Mutations in a minibinder against cytochrome c

The target is a cytochrome c from a Betaproteobacteria bacterium. The site spans helices and loops, mixing basic side chains with nonpolar and small polar ones.

Target sequence: MKPLRAPSLLLVGALLLLLPRTAAAQNGPDGKALYDRLCKSCHGPAGAQPTPAMVKLMKVQAVTDSAFITKFSEDSLVTILEKGTGSKYMKPYAEKMTREEMVALVKYLKTFERKSGP

Starting minibinder, 71 residues: QDAEDIIEVFLDMAEWSDDYEEAFENFKEEFEEGKKEKKKIVKELAKAAKKNKDKRAFLEFFKEKIEELLD

Predicted complex (target, then binder):
């Protein structure tokens, strides 16, 4: 019986490198990126209030304001995105986003609900 | 209502937008003014572009795109 001097340390090291680390949790639509691309031009960066001109002319809502976003359920916001409000200034997004993307965007908006505090 | 008021909207969009073409495409979905109002807005955009050097490229881009809608 011949004891092999195993290069097993090299194989064990390579195996440990293979186990890893490649399971980055990067999945699903990015709600913030959707907001920045599709919404920010009119609704402003997160935390911004619409200007008087935007409120008057385009009826823009402060959708990242906690007082506003608290009024709507996730389902209501998804429906608004999907079907629009009936206003010419907020038309349906069903052809611009999948429902999964709409849900991701709405979950991003709902993160501002927690900022109102007592 | 006022062409001057909508220029305030465009100035805000110029500050907030990352991509002029995407900003206009999103705005266009919301913008259904008649020919007379579009012409007023084009004139006010030209004035605003002369006054606002830092936003001139955005304002001239929007002016040109709205002019295309008049044709």
């Amino acid at each position: 019986m011949k004891p092999l001097r195993a290069p097993s340390l090299l194989l064990v090291g390579a195996l440990l490198l293979l186990l890893p680390r490649t399971a980055a949790a990067q999945n699903g639509p990015d709600g913030k990126a959707l907001y920045d691309r599709l919404c920010k031009s009119c609704h402003g960066p997160a935390g911004a209030q619409p200007t008087p001109a935007m409120v008057k002319l385009m009826k823009v809502q402060a959708v990242t304001d906690s007082a506003f976003i608290t009024k709507f359920s996730e389902d209501s916001l998804v429906t608004i995105l999907e079907k629009g409000t009936g206003s010419k200034y907020m038309k349906p997004y069903a052809e611009k986003m999948t429902r999964e993307e709409m849900v991701a965007l709405v979950k991003y908006l709902k993160t501002f609900e927690r900022k109102s505090g007592p | 209502q006022d062409a001057e008021d909508i220029i305030e909207v465009f100035l805000d969009m110029a500050e907030w937008s990352d991509d002029y073409e995407e900003a206009f495409e999103n705005f266009k979905e919301e913008f259904e003014e008649g020919k007379k109002e579009k012409k007023k807005i084009v004139k006010e955009l030209a004035k605003a572009a002369k006054k606002n050097k830092d936003k001139r490229a955005f304002l001239e881009f929007f002016k040109e795109k709205i002019e295309e809608l008049l044709d």

All structures and effects described here are model predictions, and none has been checked by experiment. Each step mutates the running best, initially the starting design, which cannot be placed reliably on the target.

Step 1. The mutation is M13Y, in binder helix 1, and the predicted hold on the target is looser. A flexible nonpolar side chain becomes a bulky aromatic one, but neither design has a dependable pose to explain the loss.

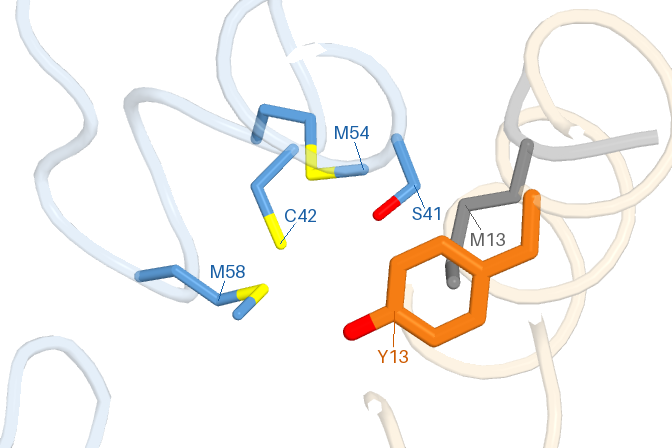
M13Y with target Ser41, Cys42, Met54 and Met58; close-ups show the old side chain in gray, the new in orange and target residues in blue. Each close-up shows one of several predicted models, with close polar atoms joined by dashes; the text goes by what most predictions agree on, which may be fewer bonds.

Step 2. M13R is predicted to make a looser binder than the running best. The pose is again uncertain. Since both tyrosine and arginine fare worse, this position may prefer methionine's smaller, less polar side chain.

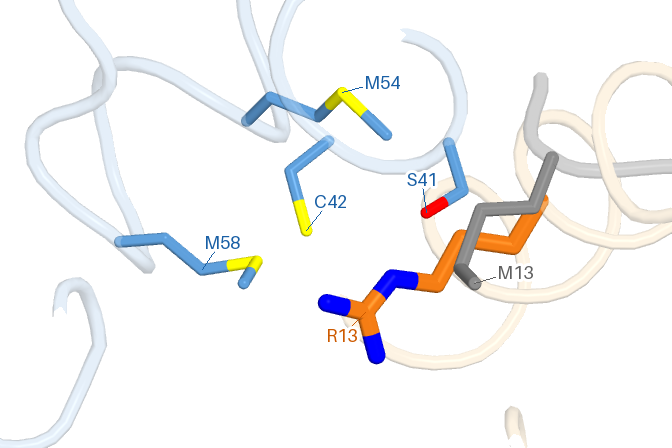
M13R with target Ser41, Cys42, Met54 and Met58.

Step 3. Modelling A23S, in helix 2, suggests essentially unchanged binding. The new serine only grazes target Ser41, and its added hydroxyl brings no evident benefit. The binder keeps Ala23.

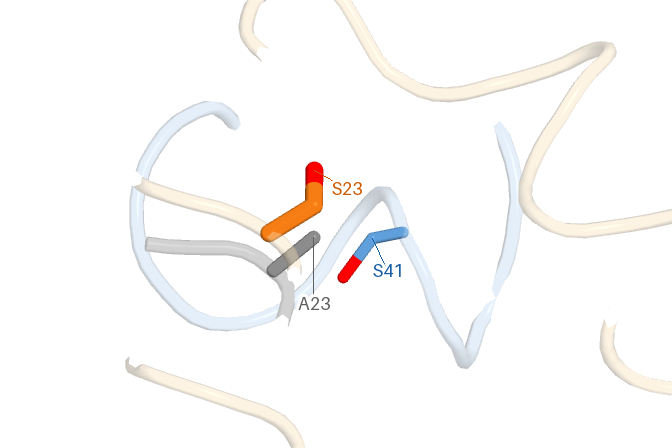
A23S with target Ser41.

Step 4. Introducing D5E into helix 1 leaves predicted affinity about the same. The longer acidic side chain forms a salt bridge with target Lys56, but that pairing does not improve this design, and the mutation is set aside.

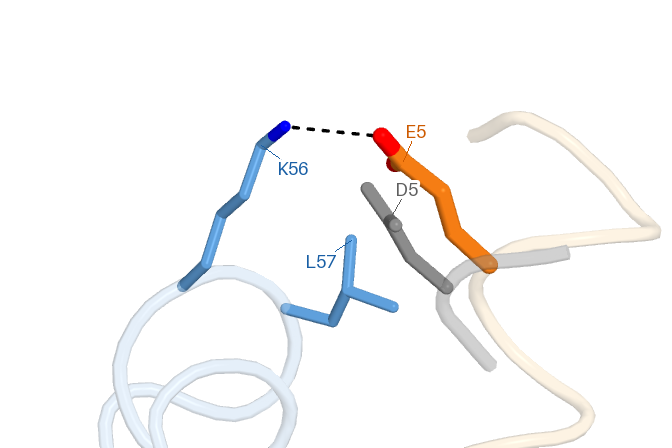
D5E with target Lys56 and Leu57.

Step 5. With E29N in helix 2, binding is expected to stay level with the running best. A negative charge gives way to a shorter, neutral amide, and the binder's placement remains unresolved. Glu29 stays.

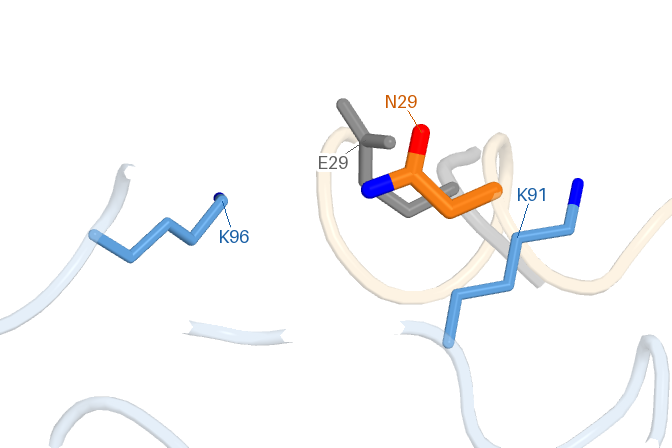
E29N with target Lys91 and Lys96.

Step 6. The mutation is E22N, also in helix 2, and the computed hold is neither tighter nor looser. This acid-to-amide swap likewise yields no reliable pose from which to read contacts, and it is not kept.

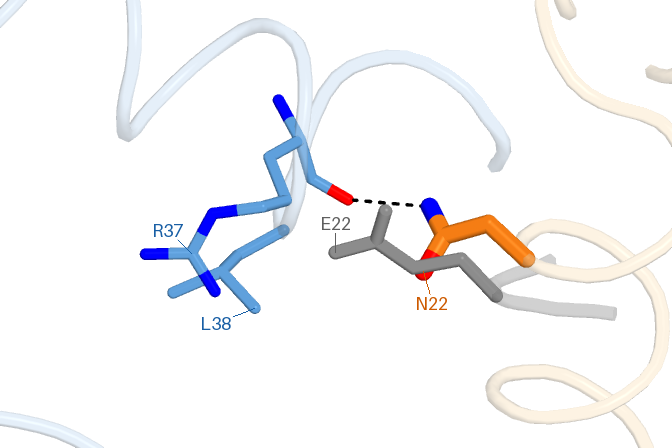
E22N with target Arg37 and Leu38.

Step 7. W16S, in helix 1, is predicted to make a looser binder. Replacing the indole ring with a small polar group may remove useful packing surface, although neither version has trustworthy contacts to confirm this. The starting design remains the running best.

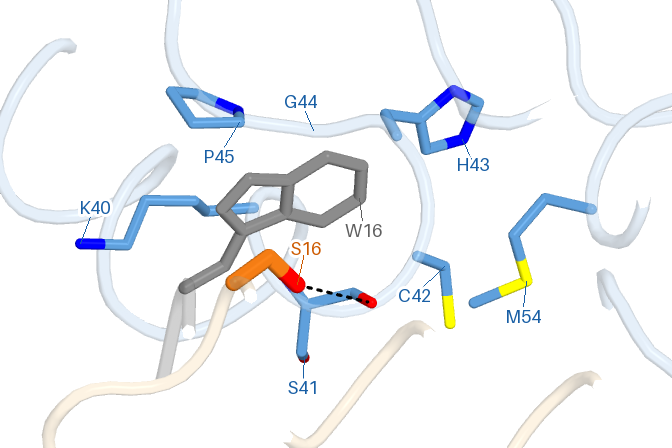
W16S with target Lys40 through Pro45 and Met54.

Step 8. Modelling Y20P, in helix 2, suggests far better binding. The binder now takes a defined pose, yet Pro20 makes no lasting contact with the target, so its own contacts do not explain the gain. Proline restricts the backbone and often suits the start of a helix, so it may help position helix 2. Y20P is carried forward.

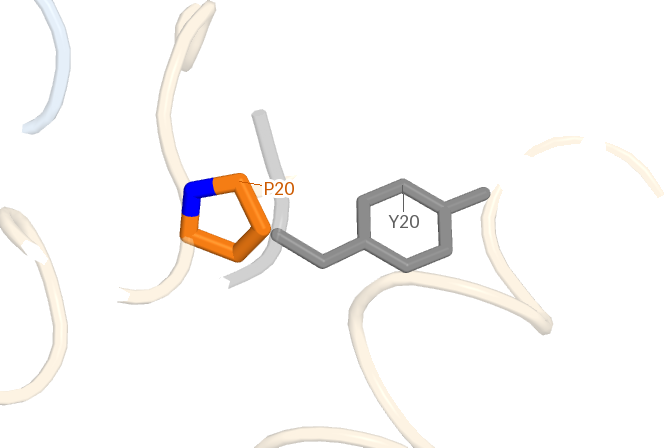
Y20P, with no target residue near enough to draw.

Step 9. Introducing D18W/E22Y/F27E greatly decreases predicted affinity. Beforehand, binder loop residue Asp18 pairs with target Lys40, though it lies near the like-charged target Asp36. In helix 2, Glu22 rests against target Leu38 and pairs with Lys96, while Phe27 lies against target Met58 and Tyr89. The variant has no reliable pose. Removing salt bridges and putting a charge in place of a nonpolar contact could each hurt, but no single mutation can be blamed.

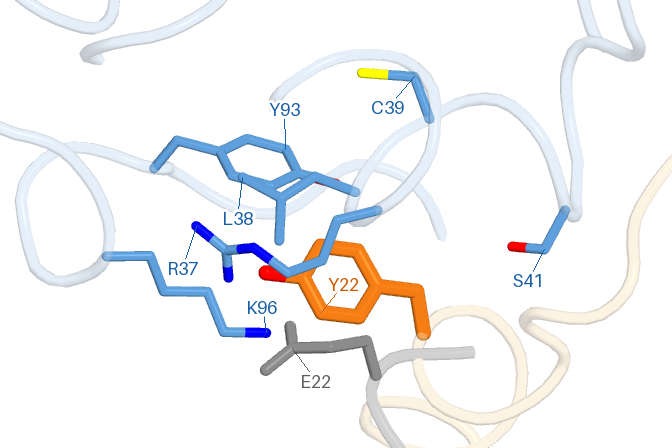
E22Y, with the variant laid onto the earlier design's pose, beside target Arg37, Leu38, Ser41 and Lys96.

Step 10. With E8Q/E22Q/N26I, binding is expected to increase. In helix 1, Gln8 settles against target Ala53, which Glu8 only brushes. Gln22 gives up the salt bridge to target Lys96 but stays against Leu38, adding hydrogen bonds to that residue's backbone and to target Ser41. In helix 2, Ile26 trades asparagine's glancing contacts for packing against target Tyr89. Binder Asp18 also no longer sits close to target Asp36. Closer packing, new hydrogen bonds and less repulsion may all contribute, and the mutations are carried forward together.

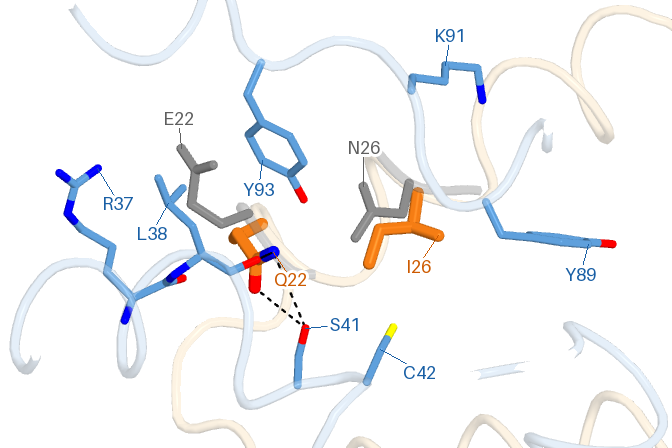
E22Q and N26I with target residues including Leu38, Ser41 and Tyr89.

Step 11. The mutation is E67K, in helix 4, and the predicted hold is about the same. Neither side chain engages the target consistently, which may be why the charge reversal is tolerated. Glu67 stays.

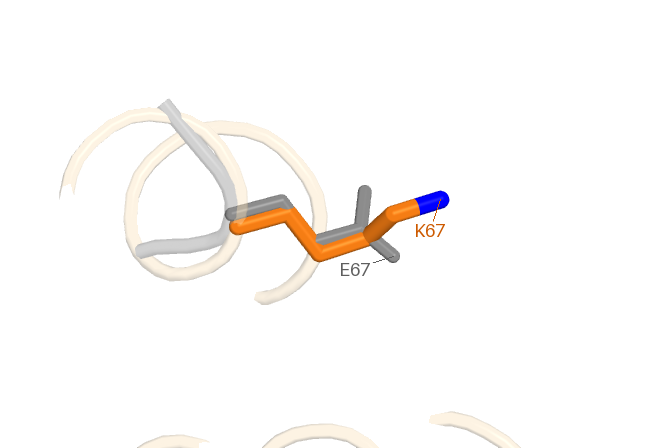
E67K, with no target residue in drawing range.

Step 12. E29I is predicted to make a looser binder. Binder Glu29 forms a salt bridge with target Lys91, whereas isoleucine touches the lysine without complementing its charge. That pairing seems to matter here; E29N may have been neutral in step 5 because that design lacked a settled pose.

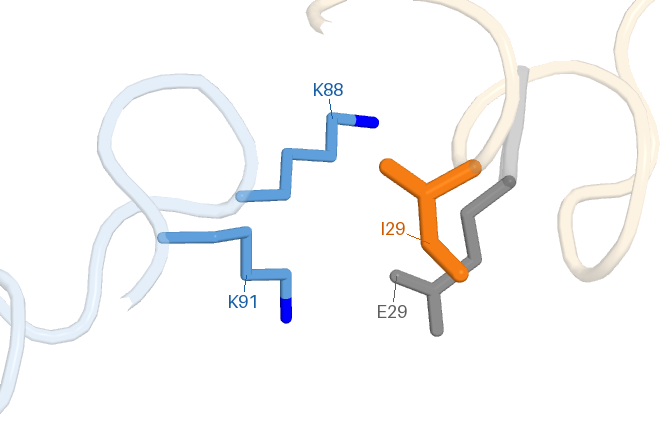
E29I with target Lys88 and Lys91.

Step 13. Modelling D5E on the current running best suggests better binding. Both acids lie against target Lys56 and form a salt bridge with it, so the kind of contact does not explain the gain. Glutamate's extra reach may improve the geometry once the rest of the interface is established, which would fit the neutral result in step 4. D5E is carried forward.

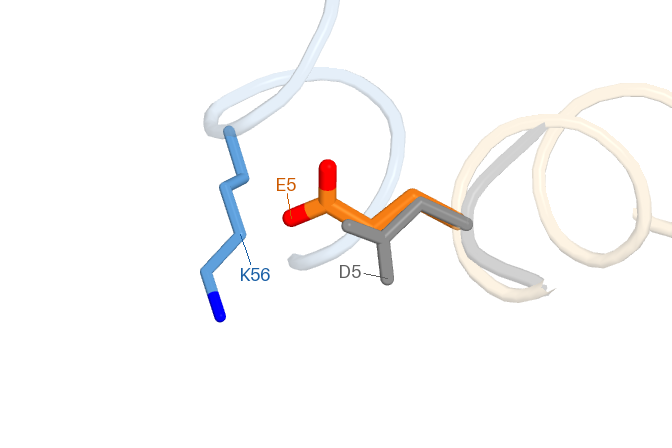
D5E with target Lys56.

Step 14. Introducing K36R into a binder loop leaves computed affinity roughly unchanged. Lys36 skims target Leu57, while Arg36 hydrogen-bonds to target Tyr89, and binder Trp16 gains contact with target Pro50. These additions bring no clear benefit, so Lys36 stays.

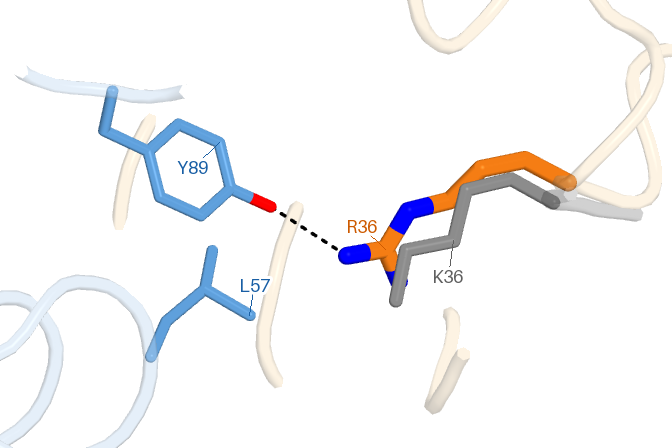
K36R with target Leu57 and Tyr89.

Step 15. With E30W in helix 2, binding is expected to fall sharply. Glu30 sits against target Tyr89 and hydrogen-bonds to it. Tryptophan loses that bond, spreading over target Leu57, Met58 and Tyr89 and bonding to the Leu57 backbone instead. Elsewhere, binder Met13 leaves target Ser41, binder Trp16 exchanges target His43 for Lys40 and Ser41, and binder Gln22 loses its bond to the target Leu38 backbone. The large ring appears to gain local contact by shifting the wider interface.

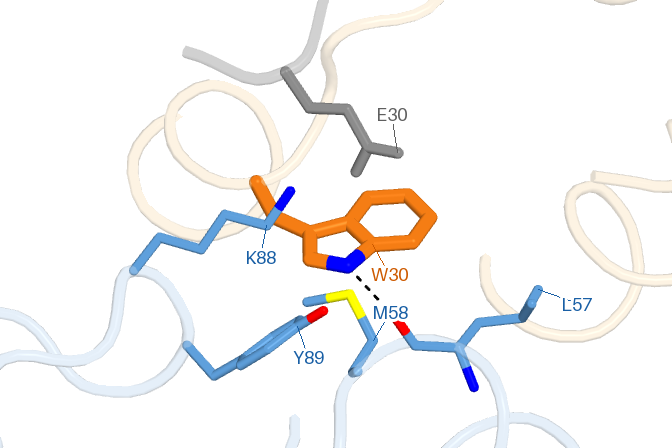
E30W, with the old binder laid onto the new pose, beside target Leu57, Met58, Lys88 and Tyr89.

Step 16. The mutation is E15S, in helix 1, and the predicted hold is looser. Neither residue contacts the target steadily, and a new contact between binder Gln22 and target Arg37 does not explain the loss. Serine may support the helix less well, or the lost negative charge may reduce attraction to this basic site.

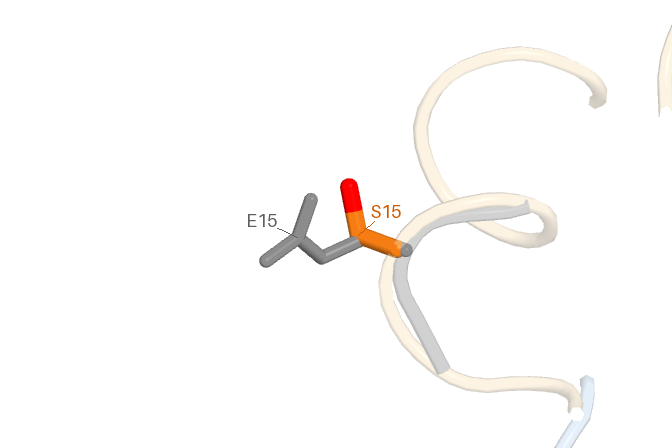
E15S, with no target residue close enough to show.

Step 17. Modelling F27L/G34S/A46K suggests far poorer binding. Binder Phe27 lies against target Met58 and Tyr89, whereas leucine only grazes target Leu57 and Met58. Binder positions 34, in a loop, and 46, in helix 3, have no persistent target contact before or after. Binder Glu5 also loses its salt bridge to target Lys56, while binder Ile6 and Gln22 lose their packing against target Leu57 and Leu38, respectively. Losing the aromatic ring is a plausible cause, but the other mutations could disturb the fold.

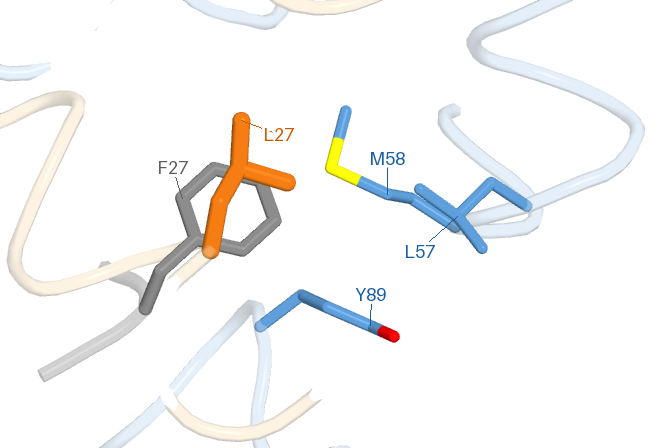
F27L with target Leu57, Met58 and Tyr89.

The overall best design comes from step 13 and carries D5E/E8Q/Y20P/E22Q/N26I. It is predicted to bind far better than the start, with a confidently modelled interface.

Final sequence: QDAEEIIQVFLDMAEWSDDPEQAFEIFKEEFEEGKKEKKKIVKELAKAAKKNKDKRAFLEFFKEKIEELLD

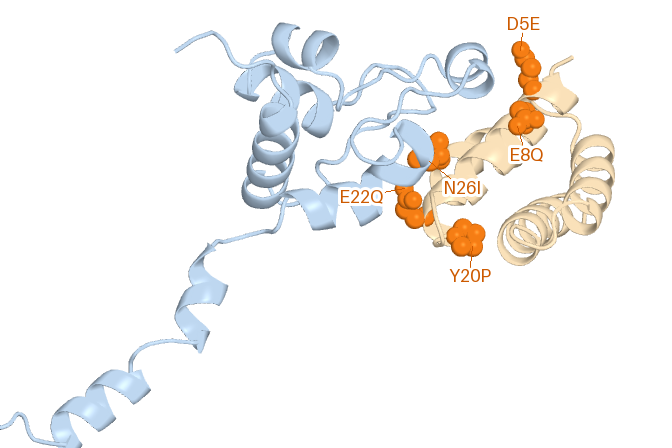
The final complex, with the target in pale blue, the binder in pale orange and side chains that differ from the start as orange spheres.

The predictions favor a largely nonpolar face built from binder helices 1 and 2. On helix 1, Ile6 and Val9 supply aliphatic contacts to the target patch of Ala53, Met54, Leu57 and Met58, with binder Gln8 also meeting Ala53. Binder Met13 rests against target Ser41, and the large Trp16 ring covers target Cys42 through Pro45, Thr51 and Met54. On helix 2, aliphatic Ile26 and aromatic Phe27 meet target Tyr89, with Phe27 also reaching target Met58.

Around that face, the predictions favor glutamates at binder positions 5 and 29, opposite target Lys56 and Lys91. Polar side chains supply hydrogen bonds: Asp12 to target Thr51, Gln22 to target Leu38 and Ser41, and Glu30 to target Tyr89. Proline is favored at binder position 20, probably for its effect on the backbone.

The modelled results argue against tyrosine or arginine at binder position 13, serine at 15 or 16, isoleucine at 29 and tryptophan at 30. Replacing Phe27 also looks risky, although it is only changed alongside other mutations. Extra local contact is not favored when it comes at the cost of interactions elsewhere.